Q: The target is the tail fiber assembly protein from Luteibacter anthropi.

Target sequence: MARYQLTSNPGYVHDTETGAFVPRTGTYQSDLFQAWLDQGHVPDPVPALSPEEILSFNIGRQRDLLRSAAEAIAPLQDATDLGVATQEEANALNGWKAYRVQLNRADTSVANPAWPAVPGQSAG

Starting binder: GYYVLISYEGRRFLIFVDGDRFVVLTFHRGRSIRLSFDIDDPDDVDPTVYVFDDDGNEEEVDADDEDIEEVVRVARRLYRSFIRNR

Computed backbone of the complex, before any changes:
């Protein structure tokens, strides 16, 4: 087992000795990883998952995304139901509902489901 | 947002941040487990734990439960590393 492993996120590698999530660049730990590569070492590849793990992780992710969508929808729906939604709130509601429809249609049995983009995207 | 699939100590984990929570998903003894930690209280390393069956039914389980002791220990190490390097 190599000290470092590639993750499903190309911006990070995993230090299997410490448990740290190491950015590819920009930190002291990134520099240590680069030095390790320069010694001729190769990180382990992104983990392969069994069918059971694929299904389990995808369902867990889908459940998490659906919960977040429901939380975003609830107040927007209330404002709409009460007839006091602004145009911005109505647009947001439609966006979150479209997202939730796509989430529910995602194929959780494949390694890389087509996850819809999160509406609004205030975070990066 | 932040989704990272890793292999660590013989286990696969899907890790992400959900608002103020650091979330760890894994598969243990035929069941899915979701562990979450409150990032706003980083000294509290006692996760909230849910165990799921194949039908998606969930049960909250004590973090001290012997059946998941090893999973909790590894998840705590991942969380502590996340907090230290965030």

A: All structures and binding outcomes discussed here are computed predictions, not measurements.

Q: What happens with L25->M, in the binder's third strand?

A: It is predicted to impair binding. Methionine lies against target G60 just as leucine does, so the longer, more flexible side chain finds no new partner. The starting binder remains the working design.

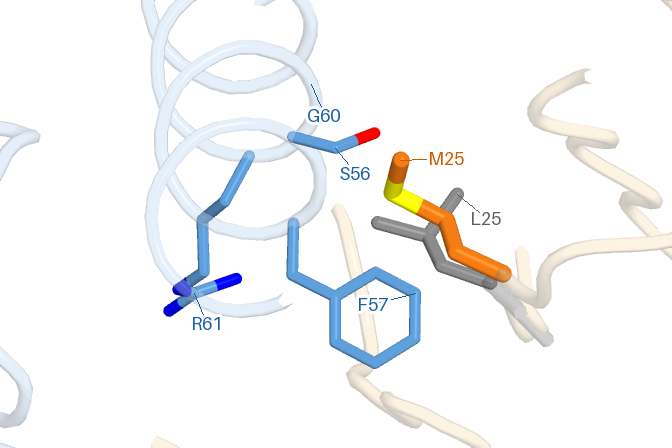
L25->M near target F57, G60 and R61, with the old side chain gray, the new one orange and target residues blue. Each close-up shows one of several predicted models, with close polar atoms joined by dashes; the description keeps to bonds found in a majority of the models.

Q: And L78->F, in the binder's helix?

A: This variant scores below the working design. Leucine only grazes target H14, G19 and F21, whereas phenylalanine rests on F21. Binder V4 gains contact with target Y12, but binder Y8 loses target G19, so the ring may disturb its neighbors.

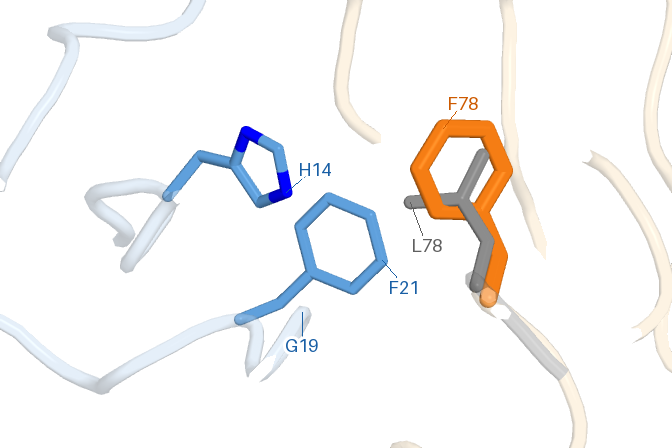
L78->F beside target H14, G19 and F21.

Q: How does F13->W, in the second strand, fare?

A: It is computed to be unfavorable. Both rings merely brush target F57, and the contacts do not explain the loss.

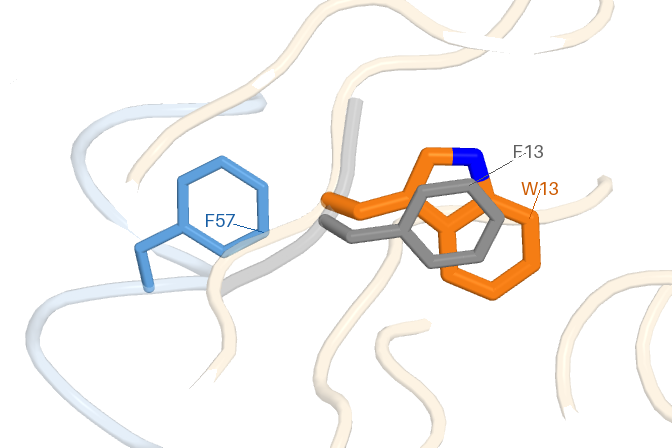
F13->W with target F57.

Q: What about L78->I?

A: The result is a predicted loss. Like phenylalanine, isoleucine reaches target F21, and binder V4 picks up target Y12. Neither replacement benefits overall from the added contact, which suggests that leucine's shape suits this helix position better.

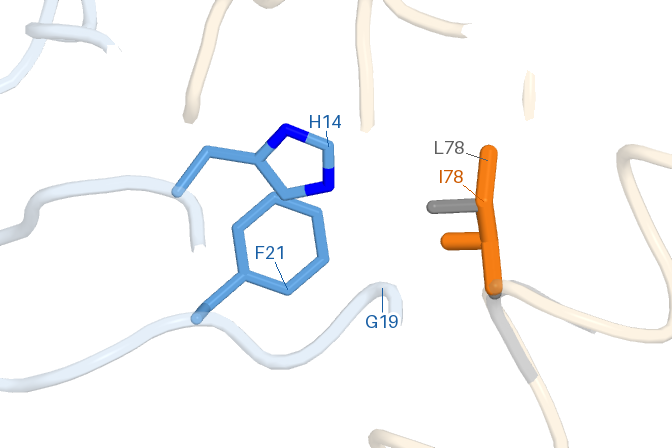
L78->I beside target H14, G19 and F21.

Q: What if L14->V in the second strand is combined with N85->S near the end of the helix?

A: The pair is predicted to be severely damaging, and no reliable binding arrangement emerges. Binder L14 normally leans on target F57, while N85 hardly reaches target A20 and Q29. Valine may be too short for F57, but the two effects cannot be separated.

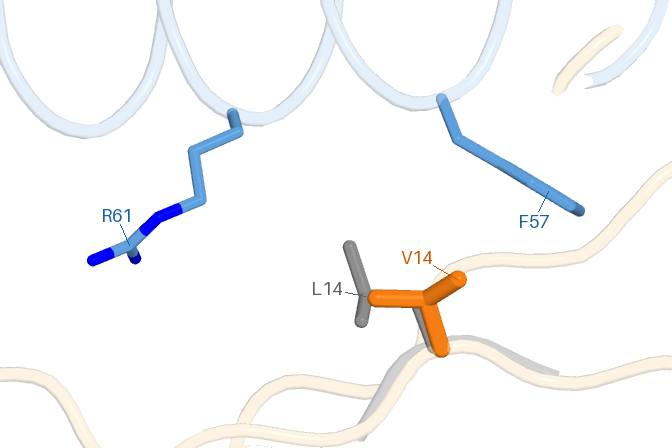
L14->V with target F57 and R61.

Q: And S7->N in the first strand, with D18->E in the second?

A: Together they score below the working design, and the binder's placement becomes uncertain. Binder S7 makes a backbone hydrogen bond with target Q5 and sits against P47. Binder D18 lies near the like charge of target D64, and glutamate keeps that charge. Either substitution could be responsible.

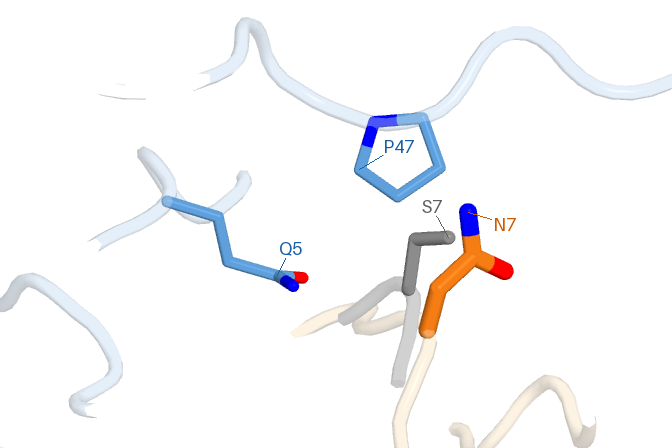
S7->N with target Q5 and P47.

Q: What does L25->N do?

A: It is predicted to impair binding. Position 25 shifts from target G60 to F57, which binder F27 also picks up. Meanwhile binder L5 and R12 lose F57, and binder F16 loses target D64. Since methionine also scores lower, leucine's shape probably matters along with its hydrophobicity.

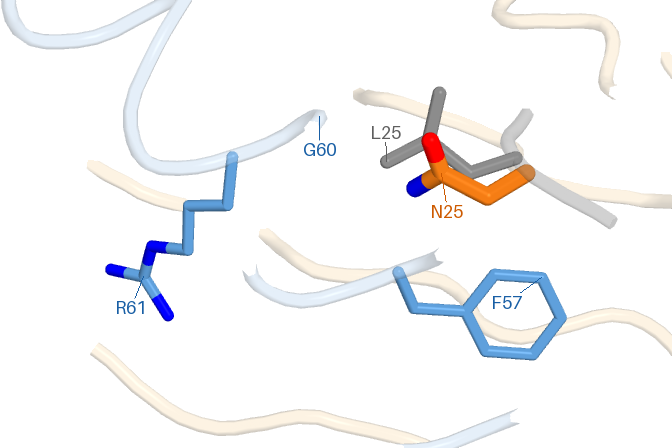
L25->N near target F57, G60 and R61.

Q: How about R34->H in the fourth strand, with F52->Q in the fifth?

A: Predicted binding is essentially unchanged, and the working design stays. Histidine replaces arginine's salt bridge to target D64 with a hydrogen bond and removes a positive charge near target R67. Glutamine gives up most of phenylalanine's contact with target R63, and binder Y8 loses target G19. Gains and losses may cancel.

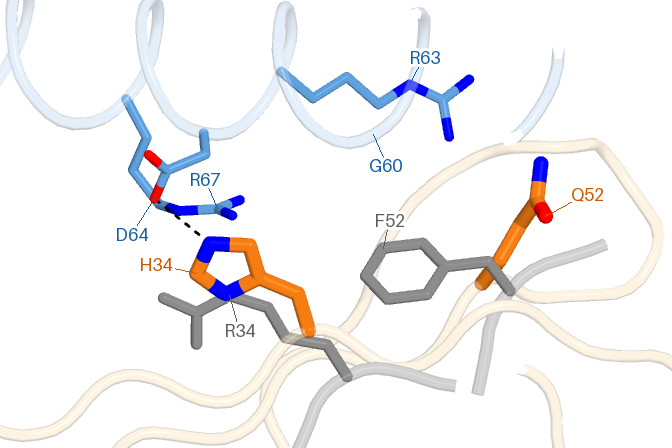
R34->H and F52->Q with target G60, R63, D64 and R67.

Q: And L5->D in the first strand, with G56->Q in the sixth?

A: This brings a large predicted loss, with no dependable model of the complex. Binder L5 nestles among target P47, L49 and F57 and has a backbone hydrogen bond with S8, while binder G56 has one with target R63. Burying a charge in that oily patch is probably costly, though losing glycine's flexibility could contribute too.

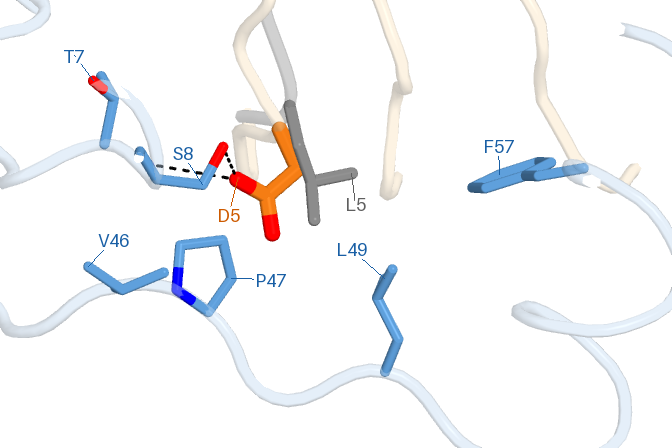
L5->D among target S8, P47, L49 and F57.

Q: What comes of I6->L in the first strand, with S36->E in the fourth?

A: The pair yields a predicted gain and becomes the working design. Leucine keeps isoleucine's contacts with target H14 and F21 but drops T7. Neither serine nor glutamate at 36 touches the target consistently. The contacts offer no clear explanation, and neither substitution can be credited alone.

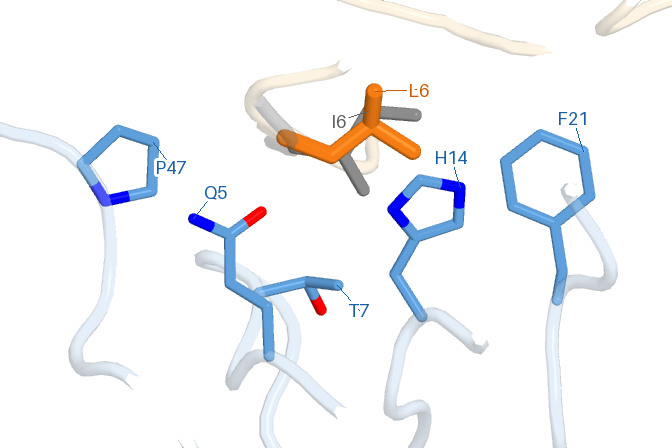
I6->L near target T7, H14 and F21.

Q: What about F82->M, in the helix?

A: It is computed to be strongly unfavorable, leaving the binder without a trustworthy position. Binder F82 rests on target F21, and flexible methionine probably cannot replace that fit between aromatic rings.

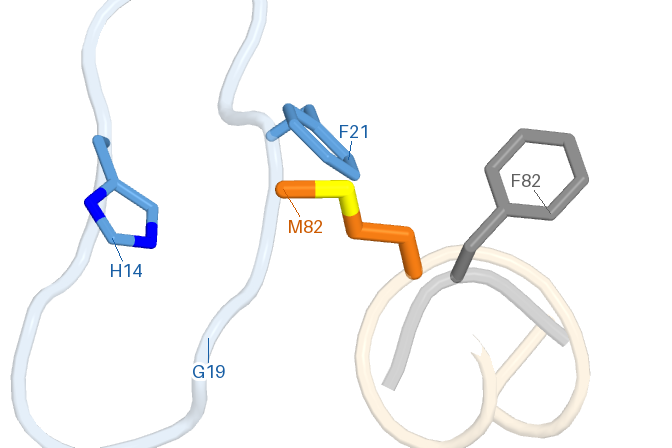
F82->M near target H14, G19 and F21, with the variant overlaid on the earlier design's pose.

Q: And S7->N by itself?

A: It scores far below the working design, again without a reliable complex. In this background, asparagine is thus enough for a predicted loss. It may be too bulky where serine fits against target Q5 and P47.

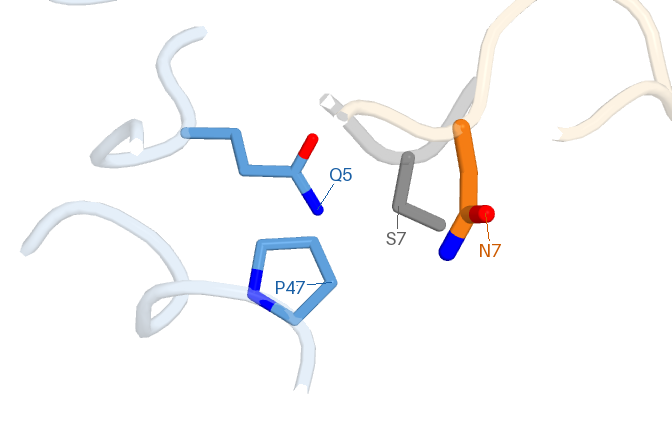
S7->N alone, with target Q5 and P47.

Q: How does D54->F, in a binder loop, turn out?

A: It is predicted to improve binding and is carried forward. Aspartate has no lasting partner, but phenylalanine settles onto L55, S56 and I59 of a target helix, plausibly covering exposed hydrophobic surface. Binder E36 also gains a salt bridge with target R67 and binder D18 contacts target D64, although binder R34 now approaches the like charge of target R63.

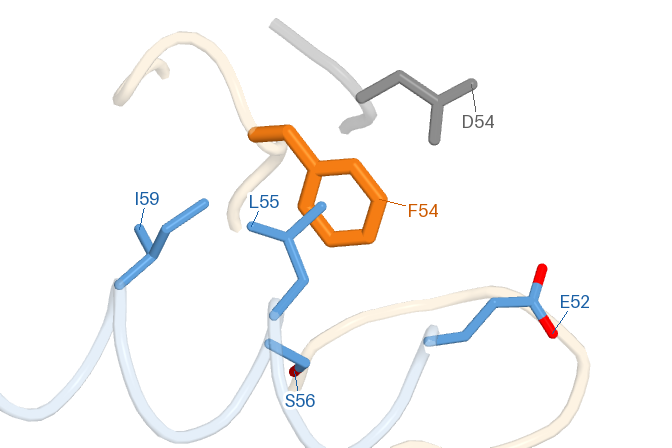
D54->F with target L55, S56 and I59, with the old binder overlaid on the new pose.

Q: What is the effect of L6->Q?

A: The predicted loss is large. Glutamine hydrogen-bonds to target H14 but abandons F21. Binder L78 loses F21 as well, and hydrogen bonds from binder Y3 to target N9 and binder D18 to target S68 disappear. The polar contact seems a poor trade for the hydrophobic packing that leucine or isoleucine supplies.

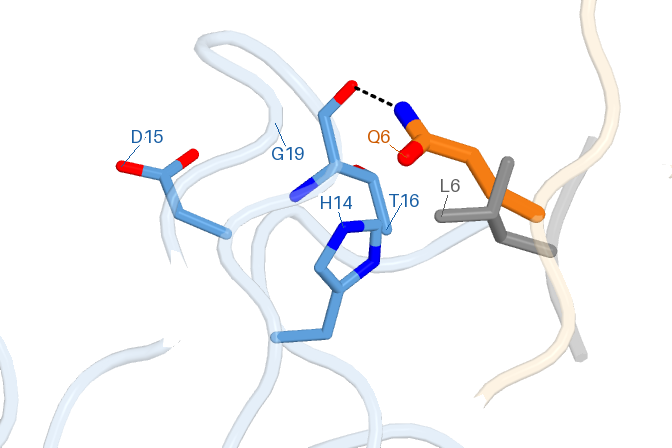
L6->Q near target H14, T16 and G19, with the old binder overlaid on the new pose.

Q: And F54->R?

A: This is predicted to be very damaging. Arginine keeps no stable hold on target L55, S56 or I59, and binder F52 also loses I59. With both aspartate and arginine scoring below phenylalanine, this patch appears to prefer a nonpolar surface to either charge.

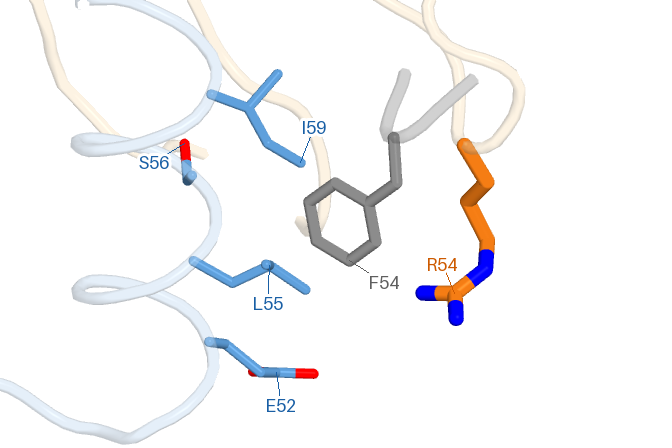
F54->R with target L55, S56 and I59.

Q: What about Y3->H, in the first strand?

A: It is predicted to be tolerated, with no clear gain, so tyrosine stays. Tyrosine lies against target R61 and has a backbone hydrogen bond with N9, while histidine only skims S8, N9 and R61. Binder F52 gains target S56, which may compensate.

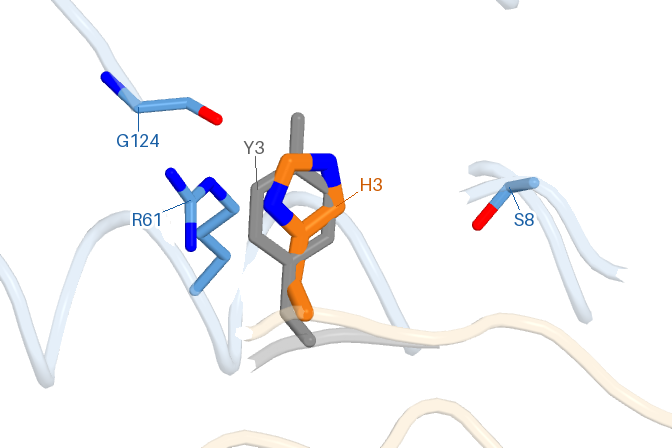
Y3->H near target S8 and R61.

Q: And V4->Y in the first strand, with F22->I in the third?

A: The variant scores about level with the working design and is not kept. Tyrosine touches target T7, N9, Y12 and F21 just as valine does, while isoleucine loses phenylalanine's contact with F21. Binder L5, F52 and N85 gain target V46, S56 and A20 respectively, but binder Y3 and S7 lose backbone hydrogen bonds. The interface seems to rearrange without net benefit.

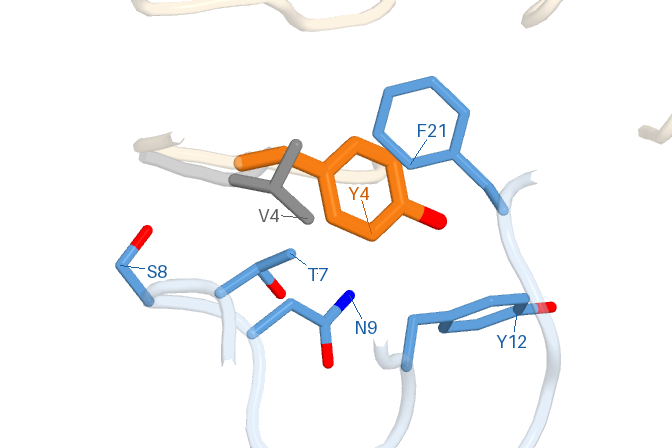
V4->Y with target T7, N9, Y12 and F21.

Q: What does Y8->G, in the first strand, do?

A: It is predicted to impair binding sharply, and no convincing complex remains. Tyrosine covers target H14, T16 and G19. Glycine removes that surface and may also loosen the strand.

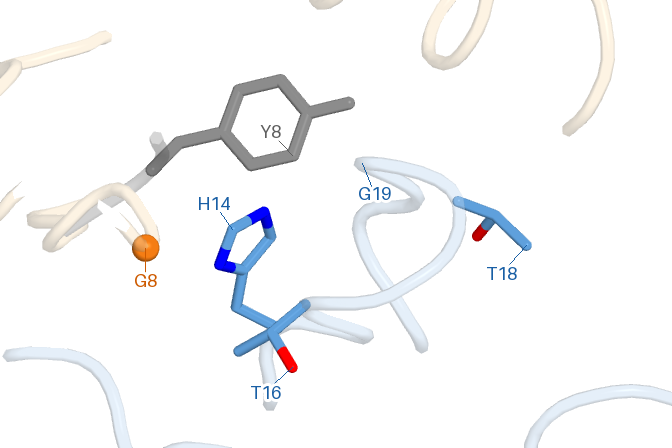
Y8->G near target H14, T16 and G19, with the variant overlaid on the earlier design's pose.

Q: And R34->Y?

A: It is predicted to be advantageous and joins the working design. Arginine here sits near the positive target R63 and R67, whereas neutral tyrosine hydrogen-bonds to target D64 and R67 and lies against D64. Binder R21 gains a salt bridge with D64, binder T26 gains a backbone hydrogen bond with target S56, and binder D18 no longer crowds D64, though binder L5 trades target P47 for S8. Less repulsion and better polar pairing plausibly explain the gain.

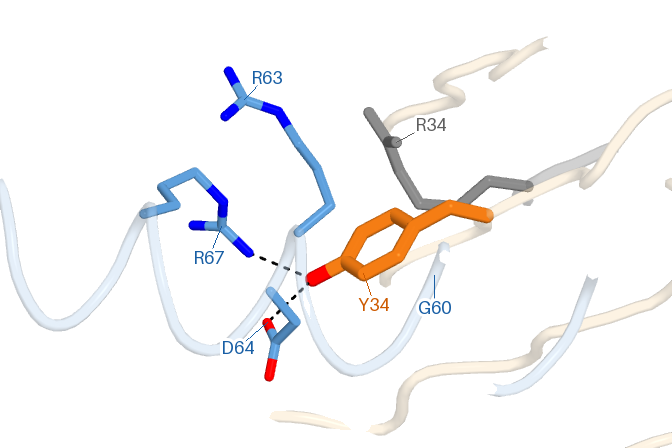
R34->Y with target R63, D64 and R67.

Q: Which design is best overall?

A: The one carrying I6->L, R34->Y, S36->E and D54->F. It scores far above the start, and its interface is predicted with confidence.

Final binder: GYYVLLSYEGRRFLIFVDGDRFVVLTFHRGRSIYLEFDIDDPDDVDPTVYVFDFDGNEEEVDADDEDIEEVVRVARRLYRSFIRNR

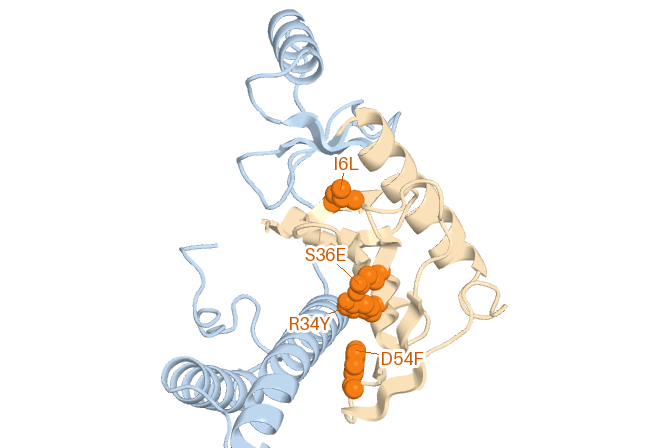
The final complex, with the target pale blue, the binder pale orange and side chains that differ from the start as orange spheres.

Q: What does this target want from a binder?

A: The predictions favor hydrophobic coverage of three patches. Around target H14 and F21, they favor leucine at binder position 6 and aromatic rings at 8 and 82, with leucine retained at 78. Around target L49, F57 and G60, they favor leucine at 25 and probably at 5 and 14, where the evidence comes only from paired substitutions. On target L55 and I59, they favor phenylalanine at binder position 54.

Among polar positions, they favor a small serine at binder 7, beside target Q5 and P47, and a neutral hydrogen-bonding tyrosine at 34, facing the mixed charges of target D64 and R67. Binder position 3 and the pair 4 and 22 appear more forgiving.

The predictions argue against polar or charged side chains on the hydrophobic patches, removing the rings at 8 or 82, and enlarging residue 7 or 13. Arginine at 34 is also less favored, probably because it faces the target's own arginines.